# Fitting a minibinder to a nucleotidyltransferase domain

How do you cover exposed aromatic and aliphatic side chains when charged residues sit right beside them? Burying greasy surface is favorable, but stripping water from an unpartnered charge is costly. That is the problem facing a 66-residue helical minibinder at this site on a nucleotidyltransferase domain-containing protein from the Terrabacteria group.

Target: MSSEKGKGEQVATKLPEGDLLQRILEKIVRGYAPERVILFGSYAYGEPRPESDIDLLIIKETERRPLERWVELKRLLRDRNRLIAVSPLVYTPEEVRERLAMGDMFLEEVLKSGEVLYERPSGSRQ

Starting binder: MTELERILIELPPGRAAYLLQNRLFDAVEDGDADLIEEIREVVDRYPDRFPPDDLREFYRALRELR

In silico complex, binder last:
Amino acid sequence: MSSEKGKGEQVATKLPEGDLLQRILEKIVRGYAPERVILFGSYAYGEPRPESDIDLLIIKETERRPLERWVELKRLLRDRNRLIAVSPLVYTPEEVRERLAMGDMFLEEVLKSGEVLYERPSGSRQ
Amino acid sequence: MTELERILIELPPGRAAYLLQNRLFDAVEDGDADLIEEIREVVDRYPDRFPPDDLREFYRALRELR
């Protein structure tokens, strides 16, 4: 109980509704089936304001173009009753490797300082 | 200086690109043609503020929205 409470619980205390992030994550995992979901930005390592978006890096093996991935996720997460917007950033595993090799300092910060919310177990079917 | 210009000028290039891409995609979903044009104009004015791959994808997205 004690040690495992800190990661997800710390992020949850910054949100106006304590299980909001868990519900968002469950929609993404069930509806998009990503390889990994990482929380970054003000809710992970900054000072969130009431108008701050929930920033998520979603790593997903896909042949879709970036705009199509974004539209898919925004449609999946559409909730007219939710006051906090979700801003997805979707890369394939190969795109992550390529950007890191090129020295993408923004992505480096997201991976270094972000909070891993989900990682697909090895051997899972897609 | 507009908010969009501030994002491009004051933030690190990768973060600026991320924020403007999200603003563009939101404007598309909302059908806000004025905002789409404003974003395009700001990016056109400061193209060197983007990593090359992000700039290429931004203009690809703009073309696909038509």

All structures and binding effects here come from computation, not measurement. Each round mutates the baseline, the best design so far.

## Round 1: F25L

Problem: Binder F25 rests against target L67 and W70. Does F25L make a better binder than the baseline?

Solution: No, it is predicted to be poorer. No reliable pose emerges, but leucine may cover this patch less fully.

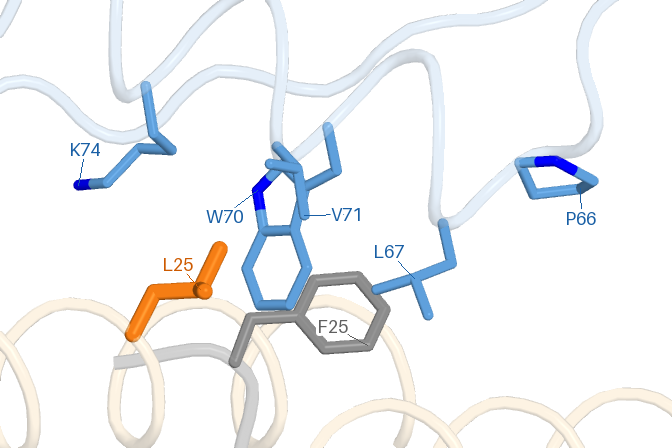
F25L near target L67 and W70, with the old side chain gray, the new one orange and target residues blue. The close-ups each come from a single predicted structure, whose polar contacts are dashed; the text counts only contacts that most of the models share.

## Round 2: N22D, E29R, E64A

Problem: Binder N22 hydrogen-bonds to target W70, while E29 and E64 form salt bridges with target R78 and R65. What is the likely effect of N22D, E29R and E64A?

Solution: Likely a loss in binding. Three polar interactions change together, and the uncertain pose cannot single one out.

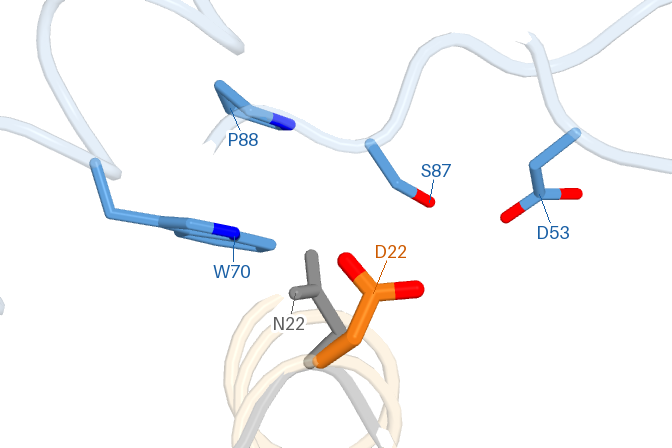
N22D, overlaid on the earlier pose, near target W70 and S87.

## Round 3: R60K

Problem: Binder R60 sits near another positive charge, target R65. Is R60K predicted to bind more strongly?

Solution: No, it appears to bind more weakly. Lysine keeps the charge, and without a dependable pose the loss is unexplained.

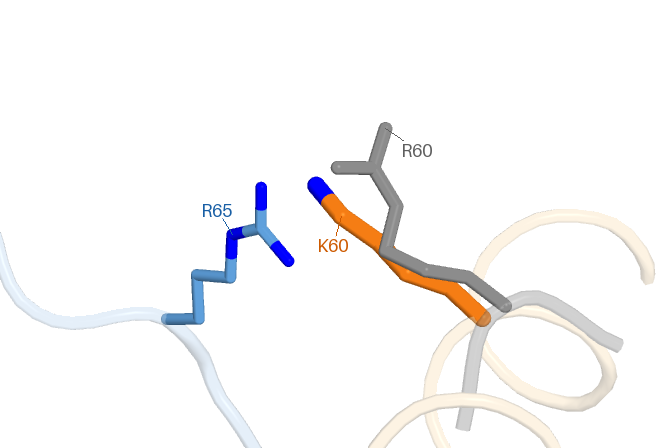
R60K, overlaid on the earlier pose, beside target R65.

## Round 4: R15F, F25E, E29N

Problem: Binder R15 touches target F106, F25 covers L67 and W70, and E29 pairs with R78. How do R15F, F25E and E29N affect binding?

Solution: Predicted binding strength decreases. The placement is uncertain, though putting a charge against a hydrophobic patch is one plausible cost.

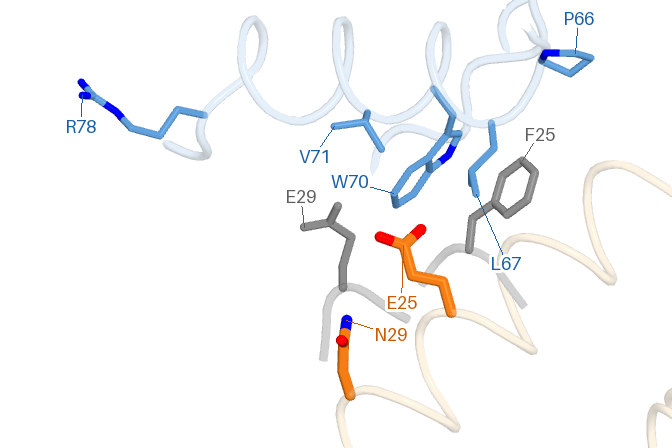
F25E and E29N near target L67, W70 and R78.

## Round 5: E29R

Problem: Binder E29 touches target W70 as well as R78. Is E29R alone likely to strengthen binding?

Solution: No, it probably weakens it. Arginine may repel target R78, although no trustworthy pose confirms this.

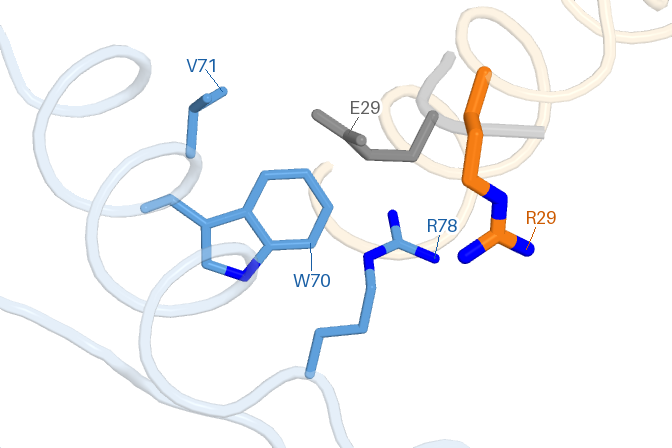
E29R near target W70, V71 and R78.

## Round 6: E57Q, E64V, L65M

Problem: Binder E57, E64 and L65, on helix 4, meet target P66, R65 and L67 respectively. Do E57Q, E64V and L65M make a better binder?

Solution: No, the prediction is a poorer one, with no settled pose. Removing two acids near a positive surface may contribute.

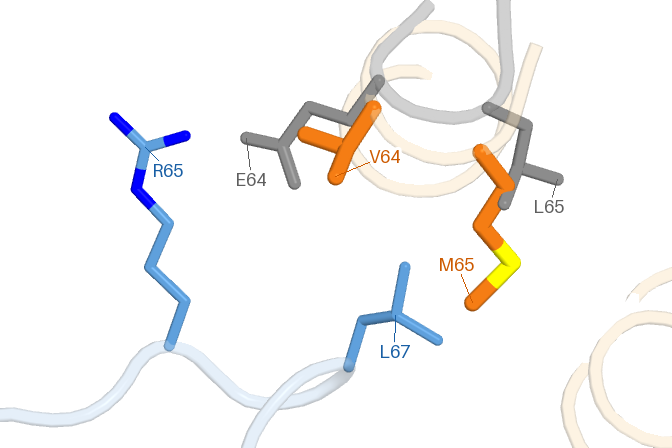
E64V and L65M, overlaid on the earlier pose, near target R65 and L67.

## Round 7: D26E, E29Y, D53L

Problem: Binder D26 and E29 touch target W70 and pair with K74 and R78, while binder D53 touches target M102. What is the likely effect of D26E, E29Y and D53L?

Solution: Likely a gain in binding, and all three enter the baseline. Binder Y29 lies against target W70 and V71. Binder E26 keeps W70 but approaches the target's negative D53, and L53 has no consistent partner. Elsewhere, binder F25 and F58 pick up target P66 and L67, E64 nears target E68, and D54 loses its bridge to target R99. Extra hydrophobic contact may outweigh the lost salt bridges, but no single mutation can take the credit.

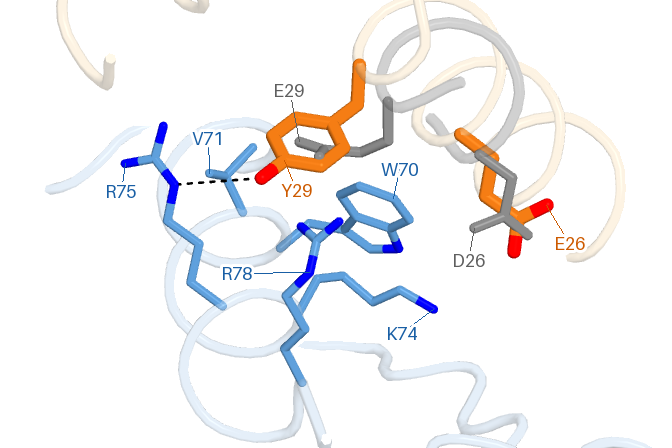
E29Y and D26E near target W70, V71, K74 and R78.

## Round 8: A61V

Problem: Binder A61, on helix 4, only grazes target R65, L67 and E68. Is A61V predicted to bind more strongly?

Solution: Yes, it appears to bind far more strongly and becomes the baseline. V61 itself merely brushes target L67. However, binder L53 now meets target M102, D54 regains R99, and E57 meets P66. Binder E64 no longer sits close to target E68, while F58 and L65 each lose a contact. Valine's bulk may settle the whole helix into a better position.

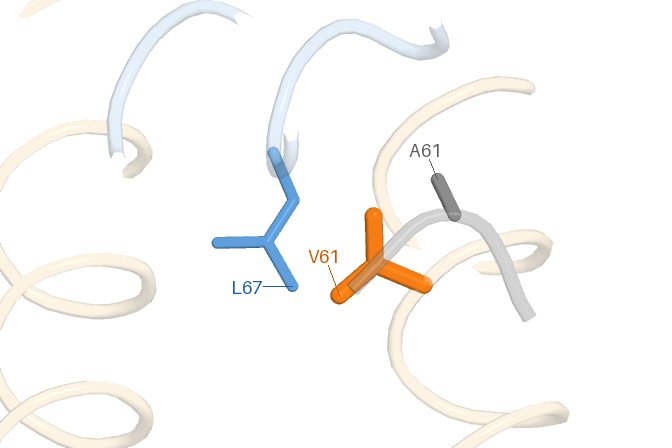
A61V beside target L67, with the old binder overlaid on the new pose.

## Round 9: E64A

Problem: Binder E64 now has no lasting target contact. What impact does E64A have?

Solution: Predicted binding strength increases, and the mutation is kept. Alanine has no steady partner either, so contacts do not explain the gain. It may favor the helix or remove residual repulsion from target E68.

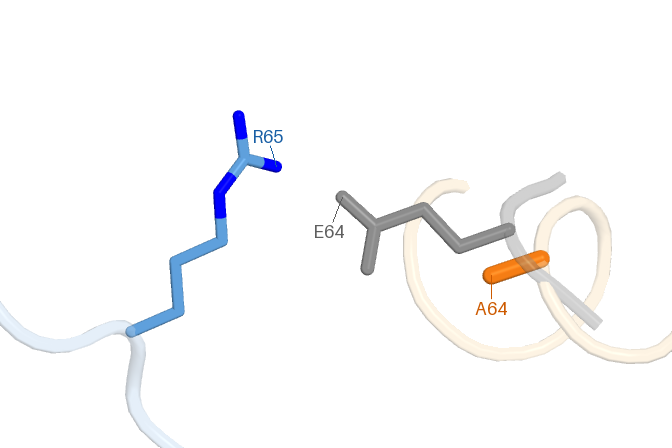
E64A near target R65.

## Round 10: R15V

Problem: Binder R15, on helix 2, leans on target F106. Is R15V likely to strengthen binding?

Solution: No, it probably weakens it greatly. No convincing pose remains. Short, branched valine may fail to reach the ring.

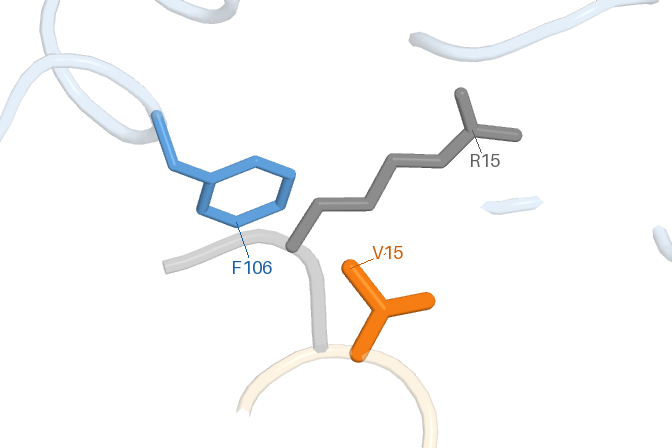
R15V beside target F106.

## Round 11: F25L, Y29H, E57Q

Problem: Binder F25 covers target P66, L67 and W70, Y29 covers W70 and V71, and E57 touches P66. Do F25L, Y29H and E57Q improve on the baseline?

Solution: No, the variant is predicted to be far poorer. Q57 keeps its contact, but L25 loses target P66, H29 loses V71, and binder R60 leaves target R65. Thinner hydrophobic coverage is a plausible cause, consistent with round 1.

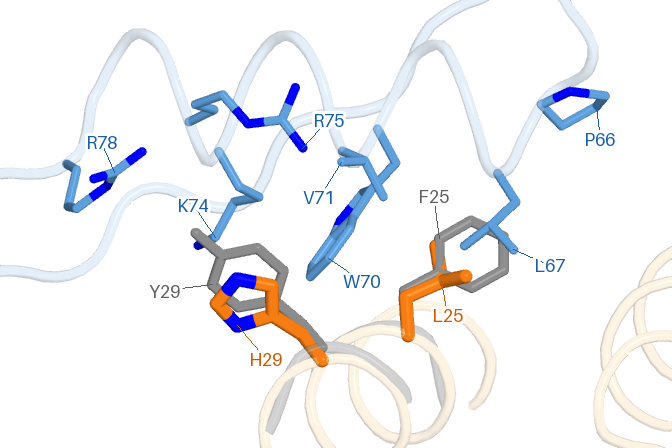
Y29H and F25L near target P66, L67, W70 and V71.

## Round 12: E26F, D54E, E57I

Problem: In this baseline, binder E26 touches target W70 and pairs with K74, D54 pairs with R99, and E57 meets P66. What should we expect from E26F, D54E and E57I?

Solution: Likely a large loss in binding. With three changes and an unreliable pose, the cause stays open.

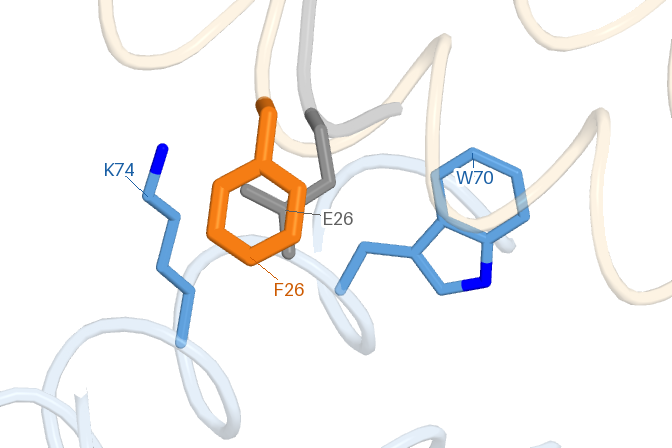
E26F near target W70 and K74.

## Round 13: R15K, Y18T, E26K

Problem: Binder Y18 nestles among target F40, D55, L89 and F106, hydrogen-bonding to D55 and the S87 backbone. Binder R15 touches target F106, and E26 pairs with K74. Are R15K, Y18T and E26K predicted to tighten binding?

Solution: No, binding appears far weaker. K15 keeps target F106 and K26 keeps W70, but the salt bridge goes. T18 retains only L89 and F106, without either hydrogen bond. Losing the ring may leave this pocket underfilled.

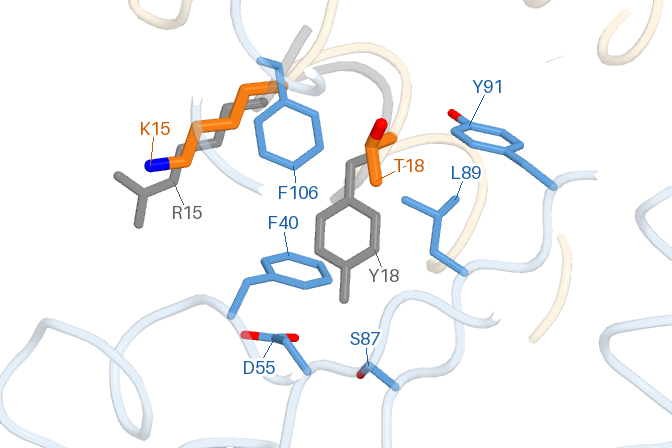
Y18T and R15K near target F40, D55, L89 and F106.

## Round 14: E26K

Problem: Binder E26 contacts target W70 and K74. What impact does E26K have on its own?

Solution: Predicted binding strength is essentially unaffected, and the baseline keeps E26. Lysine still touches W70, so the lost salt bridge seems dispensable. That points toward R15K, Y18T or both as the trouble in round 13.

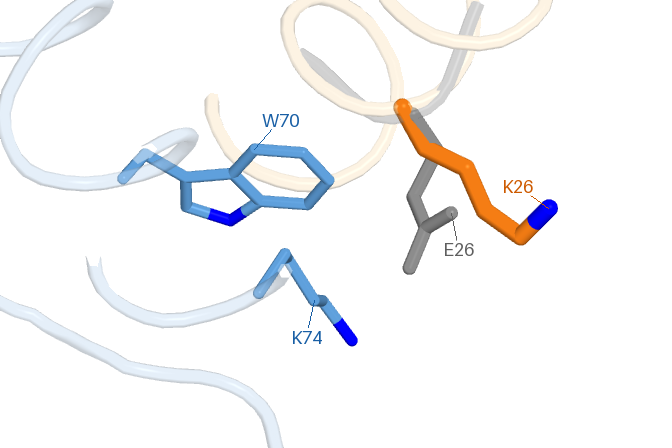
E26K near target W70 and K74.

## Round 15: R15Y, Y29E, E57A

Problem: Binder R15 meets target F106, Y29 meets W70 and V71, and E57 meets P66. Are R15Y, Y29E and E57A likely to strengthen binding?

Solution: No, they probably weaken it. Y15 keeps target F106, but E29 loses V71, A57 loses P66, and binder R60 stops resting on target R65. The combined loss of packing may be responsible.

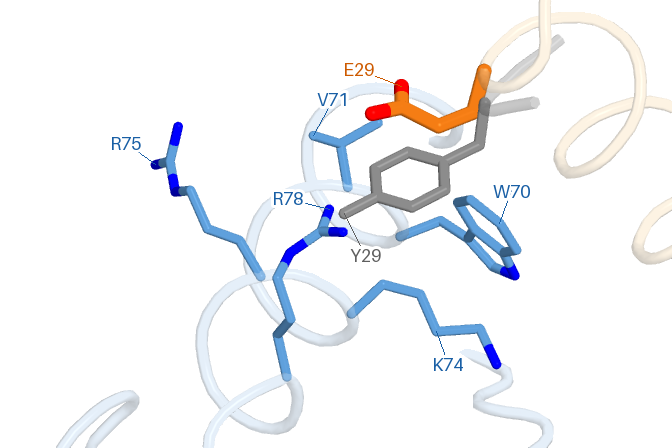
Y29E near target W70, V71 and R78.

## Round 16: L53Q, D54E, E57D

Problem: Binder L53 lies against target E98, R99 and M102, D54 pairs with R99, and E57 touches P66. Do L53Q, D54E and E57D make a better binder?

Solution: No, a far poorer one is predicted. Both new acids pair with target R99, but Q53 only skims the surface and D57 leaves P66. Binder E54 and E26 also approach target D104 and D53. An extra salt bridge apparently cannot offset lost packing and nearby like charges.

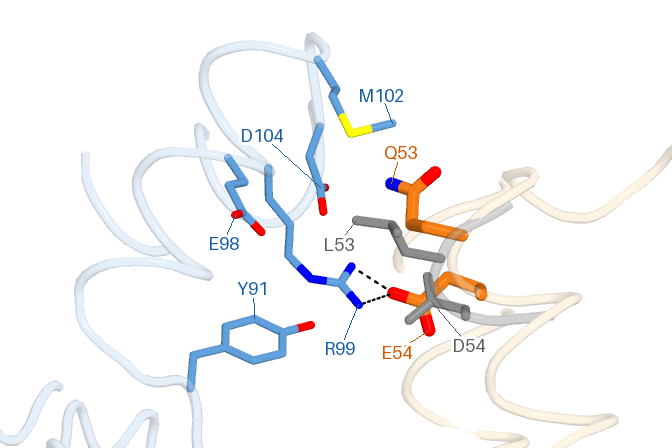
L53Q and D54E near target E98, R99, M102 and D104.

## Round 17: Y18F

Problem: Binder Y18 hydrogen-bonds to target D55 and the S87 backbone. What is the likely effect of Y18F?

Solution: Likely no real change, so Y18 stays. F18 loses both hydrogen bonds but keeps the ring's other contacts, and both it and binder N22 now rest against target S87. The ring seems to matter more than the hydroxyl.

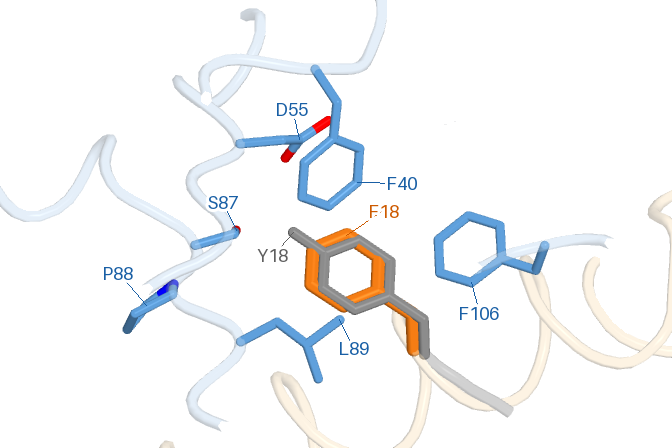
Y18F among target F40, D55, S87, L89 and F106.

## The resulting design

The best design carries D26E, E29Y, D53L, A61V and E64A. It has a confidently modelled interface and is predicted to bind far better than the start.

Final binder: MTELERILIELPPGRAAYLLQNRLFEAVYDGDADLIEEIREVVDRYPDRFPPLDLREFYRVLRALR

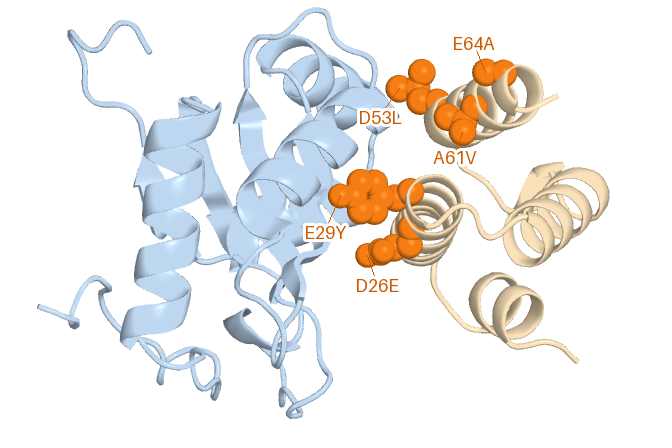
The final complex, with the target pale blue, the binder pale orange and mutated side chains as orange spheres.

## What this target wants

On binder helix 2, the predictions favor aromatic coverage: tyrosine or phenylalanine at 18 against target F40, L89 and F106, and F25 and Y29 across target P66, L67, W70 and V71. They also favor a long side chain at binder position 15 to reach target F106. Binder N22 hydrogen-bonds to target W70, while position 26 accepts glutamate or lysine.

On helix 4, valine at 61 and alanine at 64 each improve predicted binding despite little direct contact. The favored design also has L53 against target M102, D54 paired with R99, and E57 against P66, though these positions were only changed in combinations.

The predictions argue against valine at 15, leucine at 25, arginine at 29 and lysine at 60. More tentatively, they discourage giving up hydrophobic packing for another salt bridge.